Designing a minibinder against a bacterial antibiotic biosynthesis monooxygenase

An arginine stands out from one helix of this target, a bacterial antibiotic biosynthesis monooxygenase, offering a binder both a positive charge and a long flank to lie against. All structures and binding effects here are predicted by computer; none is measured in a laboratory.

Target sequence: MPIAGKGMLLTSMNVDAADETEFNRWYDREHLEERVAIPGFLEARRYVAHDGNPKYLSLYSTETFEVLDSPAYRTALANQTAWSKANIARFKDMIRGVARITISRGVGRGAVLGIIRLRPASSGEEQLRAALREHFDPTKPDGIISMHLLENDPALSKPLTDNPSASSPGAGDWFVLIDATDVNAVPAATARFAAFKSQTVSSGIYKLLFDLAKNDLGR

Starting binder, 64 residues: MKSKEDEYQEEAREIFQAAERIAKEHGMSEEDARKLFRAAEQYFIRLARERNGGDDSAVIFLFV

Here is the predicted structure of the unmutated complex.
């Protein structure tokens, strides 16, 4: 029985070194909480690269995918604080994925995150998904906790551009998330996806900075 | 003195507030309310682009 996908917002960015202290202060003190407070958001986790680019990455899970297309989410985006606008203006090399969680194996989350960015070929998505499902084994190697597949919605993941006719190949990208307790296990786990090298855009290893669940608000 | 970004954010807020009032007054389903807000957003982005020669930088707040 197929399960309707949960939603995930993935954002990743660089900031200039001179701006990192203010960027992290803003993210830690205001931004993660204001996103988790939105109706239908469940939790958020933000990370810093151990070996990856861009340097900062955040994941925001939602009850349904449609939360990321919701009036409440859009309203929150239209009510950014002055502090948020100042920091957002400093983002560089931003990646934004508005995604469905389509495969999950294992349970729990780790303090280390392996990530593999994939670019499906046109009309090859079903074959890629089926092949990926066979490679999702969170018991190998030791130190891996769980694995998830994120599939971007191309329409909602399209980046800003001053040319609306421009190609947006990254808008349809997929992400394999590998939750781990051991940074040294991630390269071996990533290597088990070598069969997908021709679809791989990049990979990285990230360390958890801050984990906030909606139940943490209002306590 | 408000920045251009501040002015666009205020306009986006006003448009979404109007969409919210319409959705509530008409008892719209969740799906129809999402469609109304998406249309309002698309209208706002087109207007901002026309004012700025196709540049979306002033409305980046809708995409982060």

That arginine is the target's Arg74, and the binder's Phe16, Phe37, Arg38 and Glu41 gather around it. The binder's first helix also reaches target residues Ala78 to Lys85, while its tail runs past the target's Ile88, Phe91 and Leu160. Each trial makes swaps in the working design, the best binder so far, and is compared with it.

1. F63E, in the tail, leaves predicted binding essentially unchanged and is not kept. Like the phenylalanine, the glutamate touches the target's Leu160 and forms a backbone hydrogen bond to its Arg96. It adds contact with Pro159 and a hydrogen bond to Leu160's backbone, while binder Arg34 loses its salt bridge to target Asp69. The ring seems dispensable here.

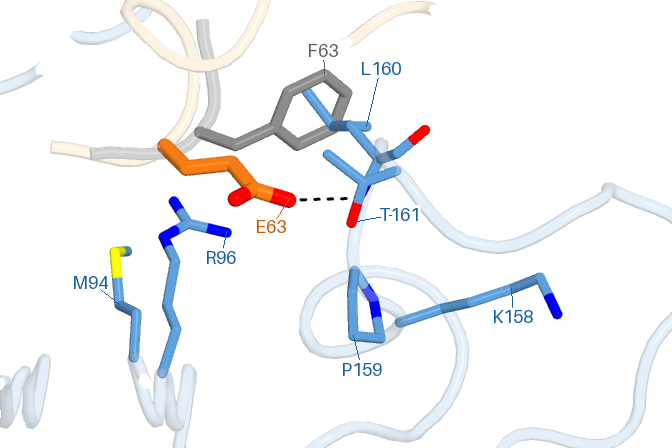
F63E near target Arg96, Pro159 and Leu160, with the old side chain gray, the new one orange and target residues blue. Throughout, dashed lines are the polar contacts of just the one model drawn; a bond that most other predictions lack is treated as absent in the text.

2. With F61V, also in the tail, the binder is far less likely to bind, by the model. Phe61 rests against the target's Ala78 and Gln80, with a backbone hydrogen bond to the latter. The variant cannot be placed reliably, perhaps because valine is too short to fill the ring's space.

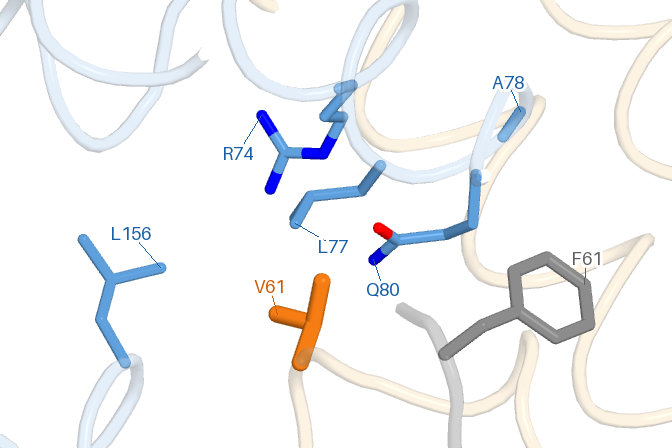
F61V laid onto the earlier design's pose, near target Leu77, Ala78 and Gln80.

3. Pairing I60K with F61V is far inferior by the score. Lys60 only grazes the target, as Ile60 does. Val61 keeps the backbone bond to target Gln80 but leaves Ala78 for Lys85 and Ile88. Since F61V alone fares badly, the lysine need not be to blame.

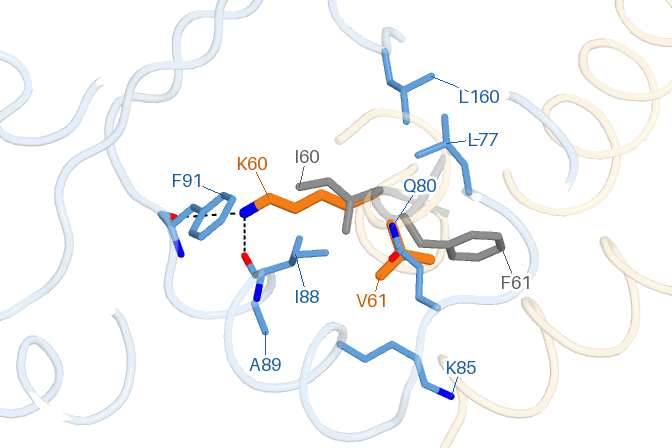
I60K and F61V near target Gln80, Lys85, Ile88 and Phe91.

4. Predicted binding is about the same after Q9M, in the first helix, so Gln9 stays. Methionine covers the same target residues, Ala78, Asn79, Gln80 and Lys85, but gives up the hydrogen bond to Gln80's backbone. Meanwhile binder Arg13 gains one to Asn79. Length may matter more than polarity at position 9.

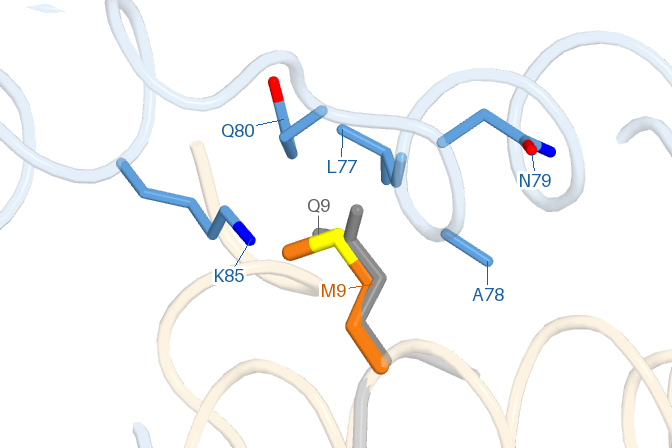
Q9M beside target Ala78, Asn79, Gln80 and Lys85.

5. R34K, in the second helix, sharply reduces predicted binding. Arg34 lies along the target's Glu66, Asp69 and Ser70, pairing with Asp69; with lysine, no dependable complex emerges. Positive charge alone appears insufficient, and arginine's reach and broad, flat tip may be what suit this patch.

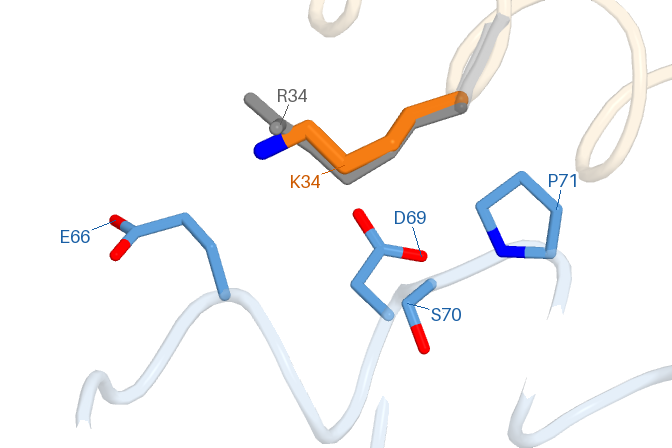
R34K facing target Glu66, Asp69 and Ser70.

6. One turn along, R38H is much inferior by the score. Arg38 forms a salt bridge with target Asp69 and lies against target Arg74 despite their like charges. The histidine variant has no trustworthy placement. Shorter and mostly neutral, histidine probably cannot replace that bridge.

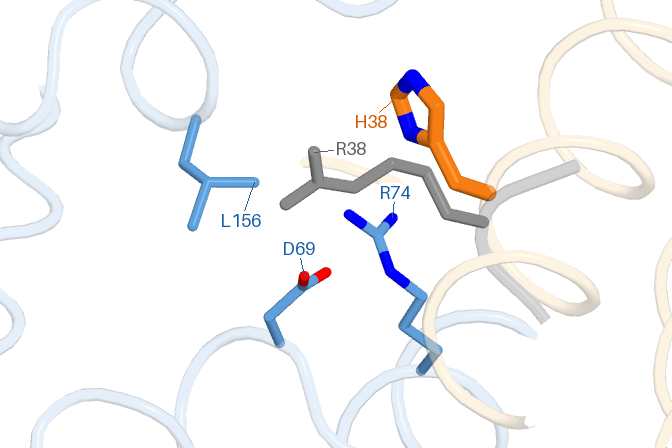
R38H near target Asp69, Arg74 and Leu156.

7. By the model, F37V makes the binder much less likely to bind. This second-helix phenylalanine spans the target's Pro71 and Arg74, whereas valine reaches only Arg74. New hydrogen bonds from the first helix to target Asn79 do not compensate. Aromatic faces sit well against proline rings, which may explain the cost.

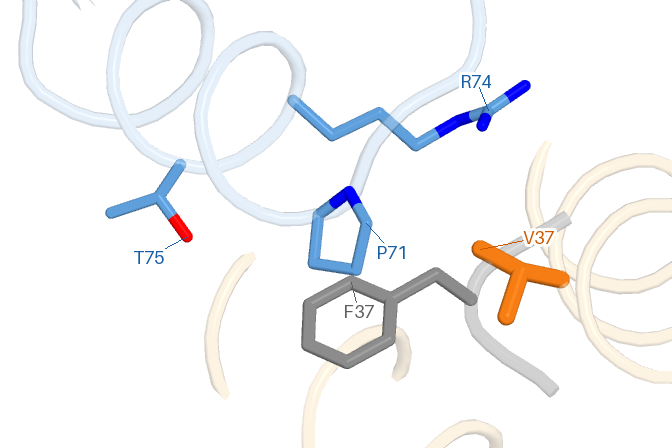
F37V beside target Pro71, Arg74 and Thr75.

8. L62I, in the tail, plainly reduces predicted binding. Leucine just brushes the target's Leu77 and Arg96, and isoleucine brushes only Leu77. Such faint contacts do not explain the result.

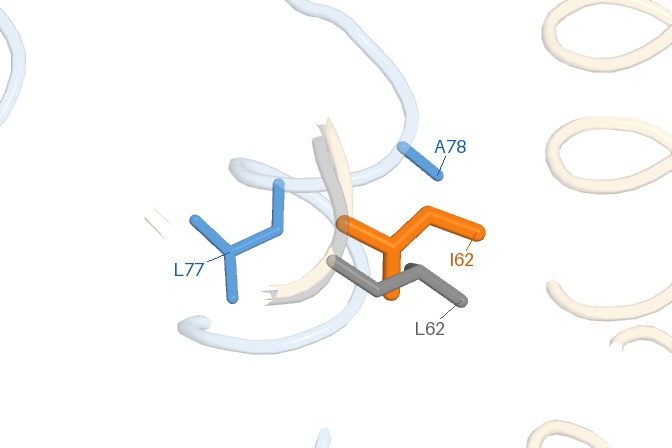
L62I near target Leu77 and Ala78.

9. The E41Y variant is far inferior by the score. From the second helix, Glu41 forms a salt bridge with target Arg74. Tyrosine still touches that arginine but cannot balance its charge, and binder Phe37 and Phe61 lose their contacts with Arg74 and Ala78, respectively. Both lost charge and added bulk could contribute.

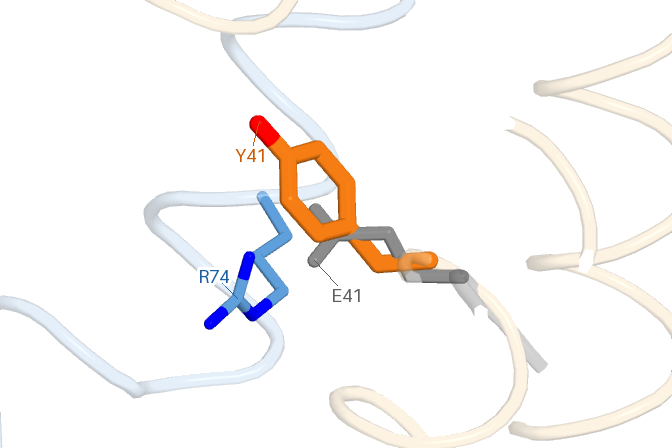
E41Y next to target Arg74.

10. Together, R34F and E41N greatly reduce predicted binding, and the model finds no convincing arrangement. The swaps remove the charges facing the target's Asp69 and Arg74. Either could be responsible, since both positions have already proved sensitive.

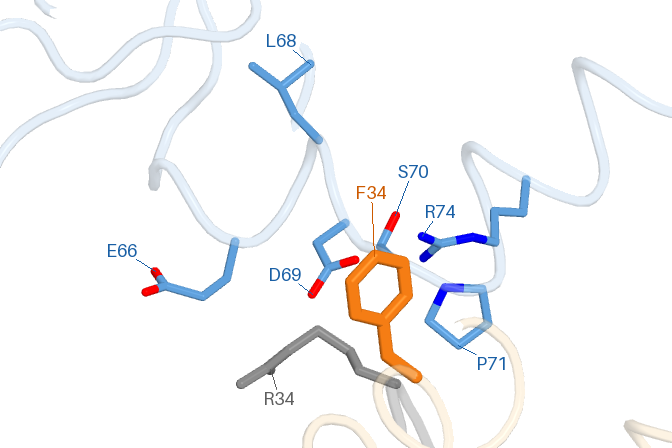
R34F laid onto the earlier design's pose, near target Glu66, Asp69, Ser70 and Pro71.

11. R38D leaves the binder far less likely to bind, by the model, with its position uncertain. A short acid replaces the partner of target Asp69 and would probably repel it. Any attraction to the neighbouring Arg74 seems not to make up for that.

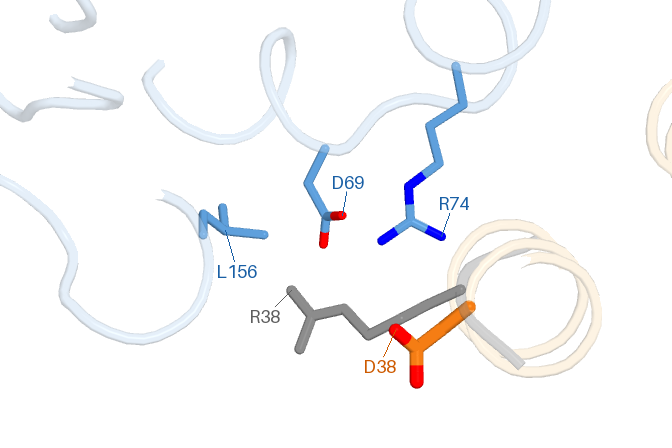
R38D near target Asp69 and Arg74.

12. Predicted binding is heavily reduced by R38L with E41D, and no reliable complex results. Leucine cannot form a salt bridge with target Asp69, while aspartate keeps glutamate's charge but has less reach toward target Arg74. Their separate effects are unknown.

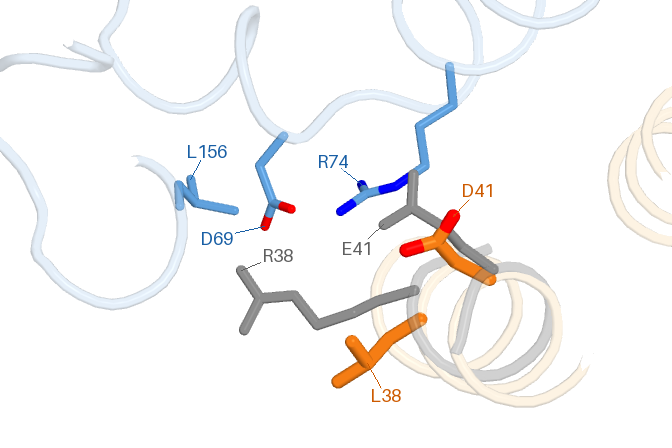
R38L and E41D laid onto the earlier design's pose, near target Asp69, Arg74 and Leu156.

13. E5V with V59I is plainly superior by the score and becomes the working design. In the first helix, Val5 meets target Lys85, plausibly along its hydrocarbon stem, where Glu5 has no lasting contact. Tail position 59 has none before or after. Elsewhere, binder Val64 gains a backbone hydrogen bond to target Arg35, and Arg34 loses its salt bridge. Neither swap can be credited alone.

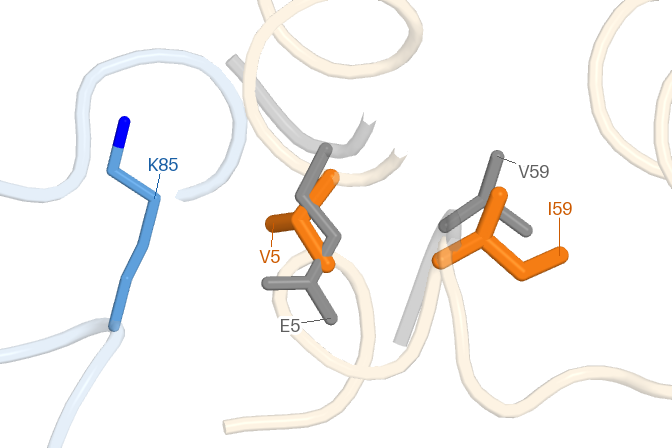
E5V and V59I, with target Lys85.

14. V64A, at the tail's tip, plainly improves predicted binding and joins the working design. Alanine keeps the backbone bond to target Arg35 and the contacts with Ile88 and Phe91, but no longer reaches Met94. Binder Asp56 gains contact with target Thr161. A smaller side chain may let the tail settle more comfortably.

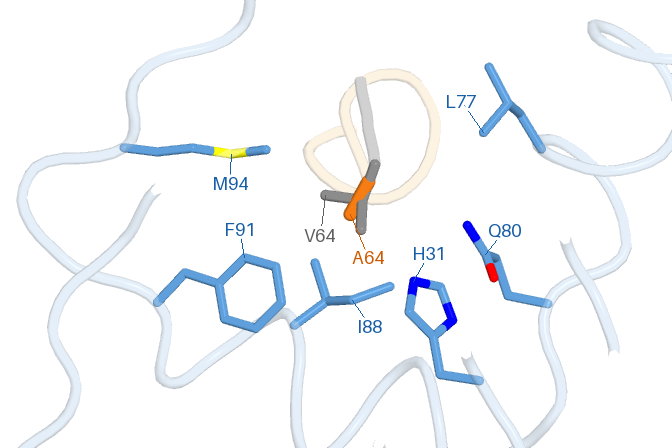
V64A near target Ile88, Phe91 and Met94.

15. F61V, now made in the updated working design, is far inferior by the score. Valine retains the backbone bond to target Gln80 but trades Ala78 for Lys85, Ile88 and Ala89. Binder Ala64 also loses its bond to target Arg35. The tail appears to shift without the ring, and its new contacts are poor substitutes.

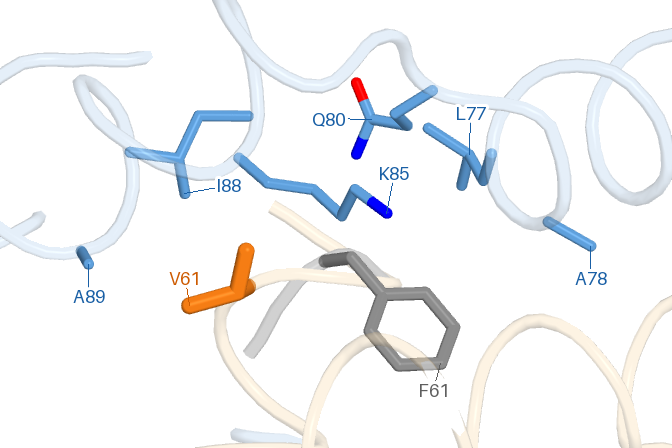
F61V among target Ala78, Gln80, Lys85, Ile88 and Ala89.

16. A binder carrying A33S and F61L is much less likely to bind, by the model. Position 33, in the second helix, only skims target Pro71 either way. Leu61 gives up the target's Ala78 and Gln80, backbone bond included, for Ile88 and Ala89. The resemblance to valine points to the missing ring, though the serine's effect is not separated.

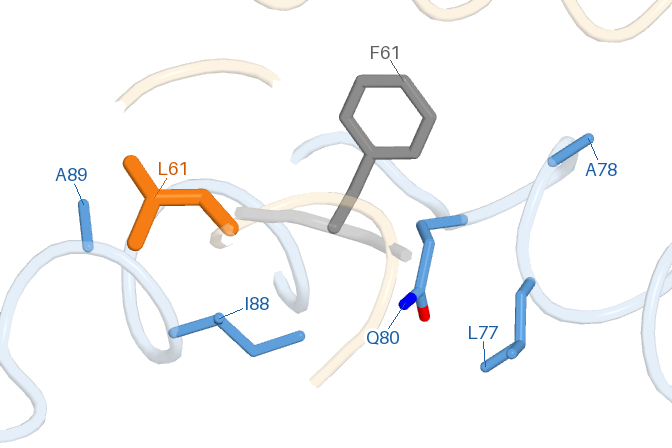
F61L near target Ala78, Gln80, Ile88 and Ala89.

17. R34Y with I60L cuts predicted binding severely, leaving no credible placement. In the working design, Arg34 lies along the target's Glu66, Asp69 and Ser70 without a salt bridge, and Ile60 touches target Ile88. The loss fits a need for arginine's shape, although the leucine may share responsibility.

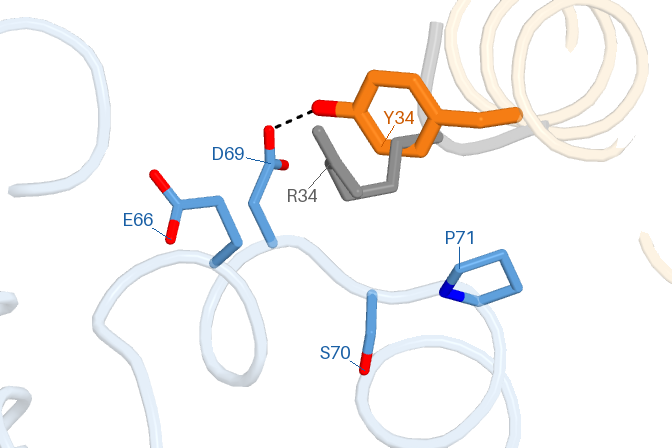
R34Y facing target Glu66, Asp69 and Ser70.

18. The combination of D6R and R49Q is far inferior by the score. In the first helix, Asp6 forms a salt bridge with target Lys85, whereas arginine brings a like charge and hardly reaches it. In the second, Gln49 loses Arg49's faint touch on the target's Leu160 and Asp162. The charge reversal is the likelier cause, but is not tested alone.

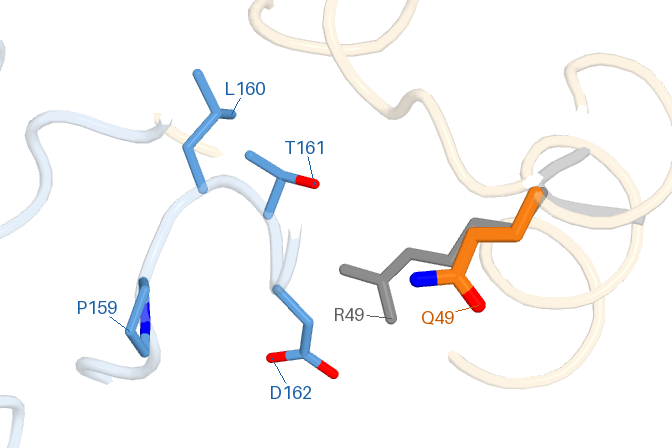
R49Q near target Leu160, Thr161 and Asp162.

The best design overall carries E5V, V59I and V64A. Its predicted binding is greatly improved over the start, and its interface is modelled with confidence.

Final binder: MKSKVDEYQEEAREIFQAAERIAKEHGMSEEDARKLFRAAEQYFIRLARERNGGDDSAIIFLFA

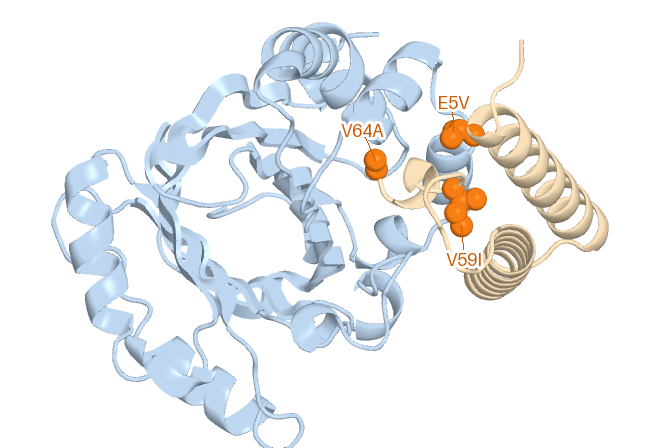
The final complex, with the target pale blue, the binder pale orange and side chains that differ from the start as orange spheres.

Around the target's Asp69, Pro71 and Arg74, the predictions favor a precise set of binder side chains: arginine at 34 and 38, phenylalanine at 37 and glutamate at 41. They also favor phenylalanine at 61 against target Ala78 and Gln80, leucine over isoleucine at 62, and a small alanine at 64 beside target Ile88 and Phe91. On evidence from paired swaps only, they favor aspartate at 6 and valine at 5 facing target Lys85, along with isoleucine at 59. Binder position 9 tolerates methionine, and 63 tolerates glutamate. What the predictions discourage is shrinking the rings at 37 and 61, removing or reversing the charges that complement the target, and treating lysine as a stand-in for Arg34.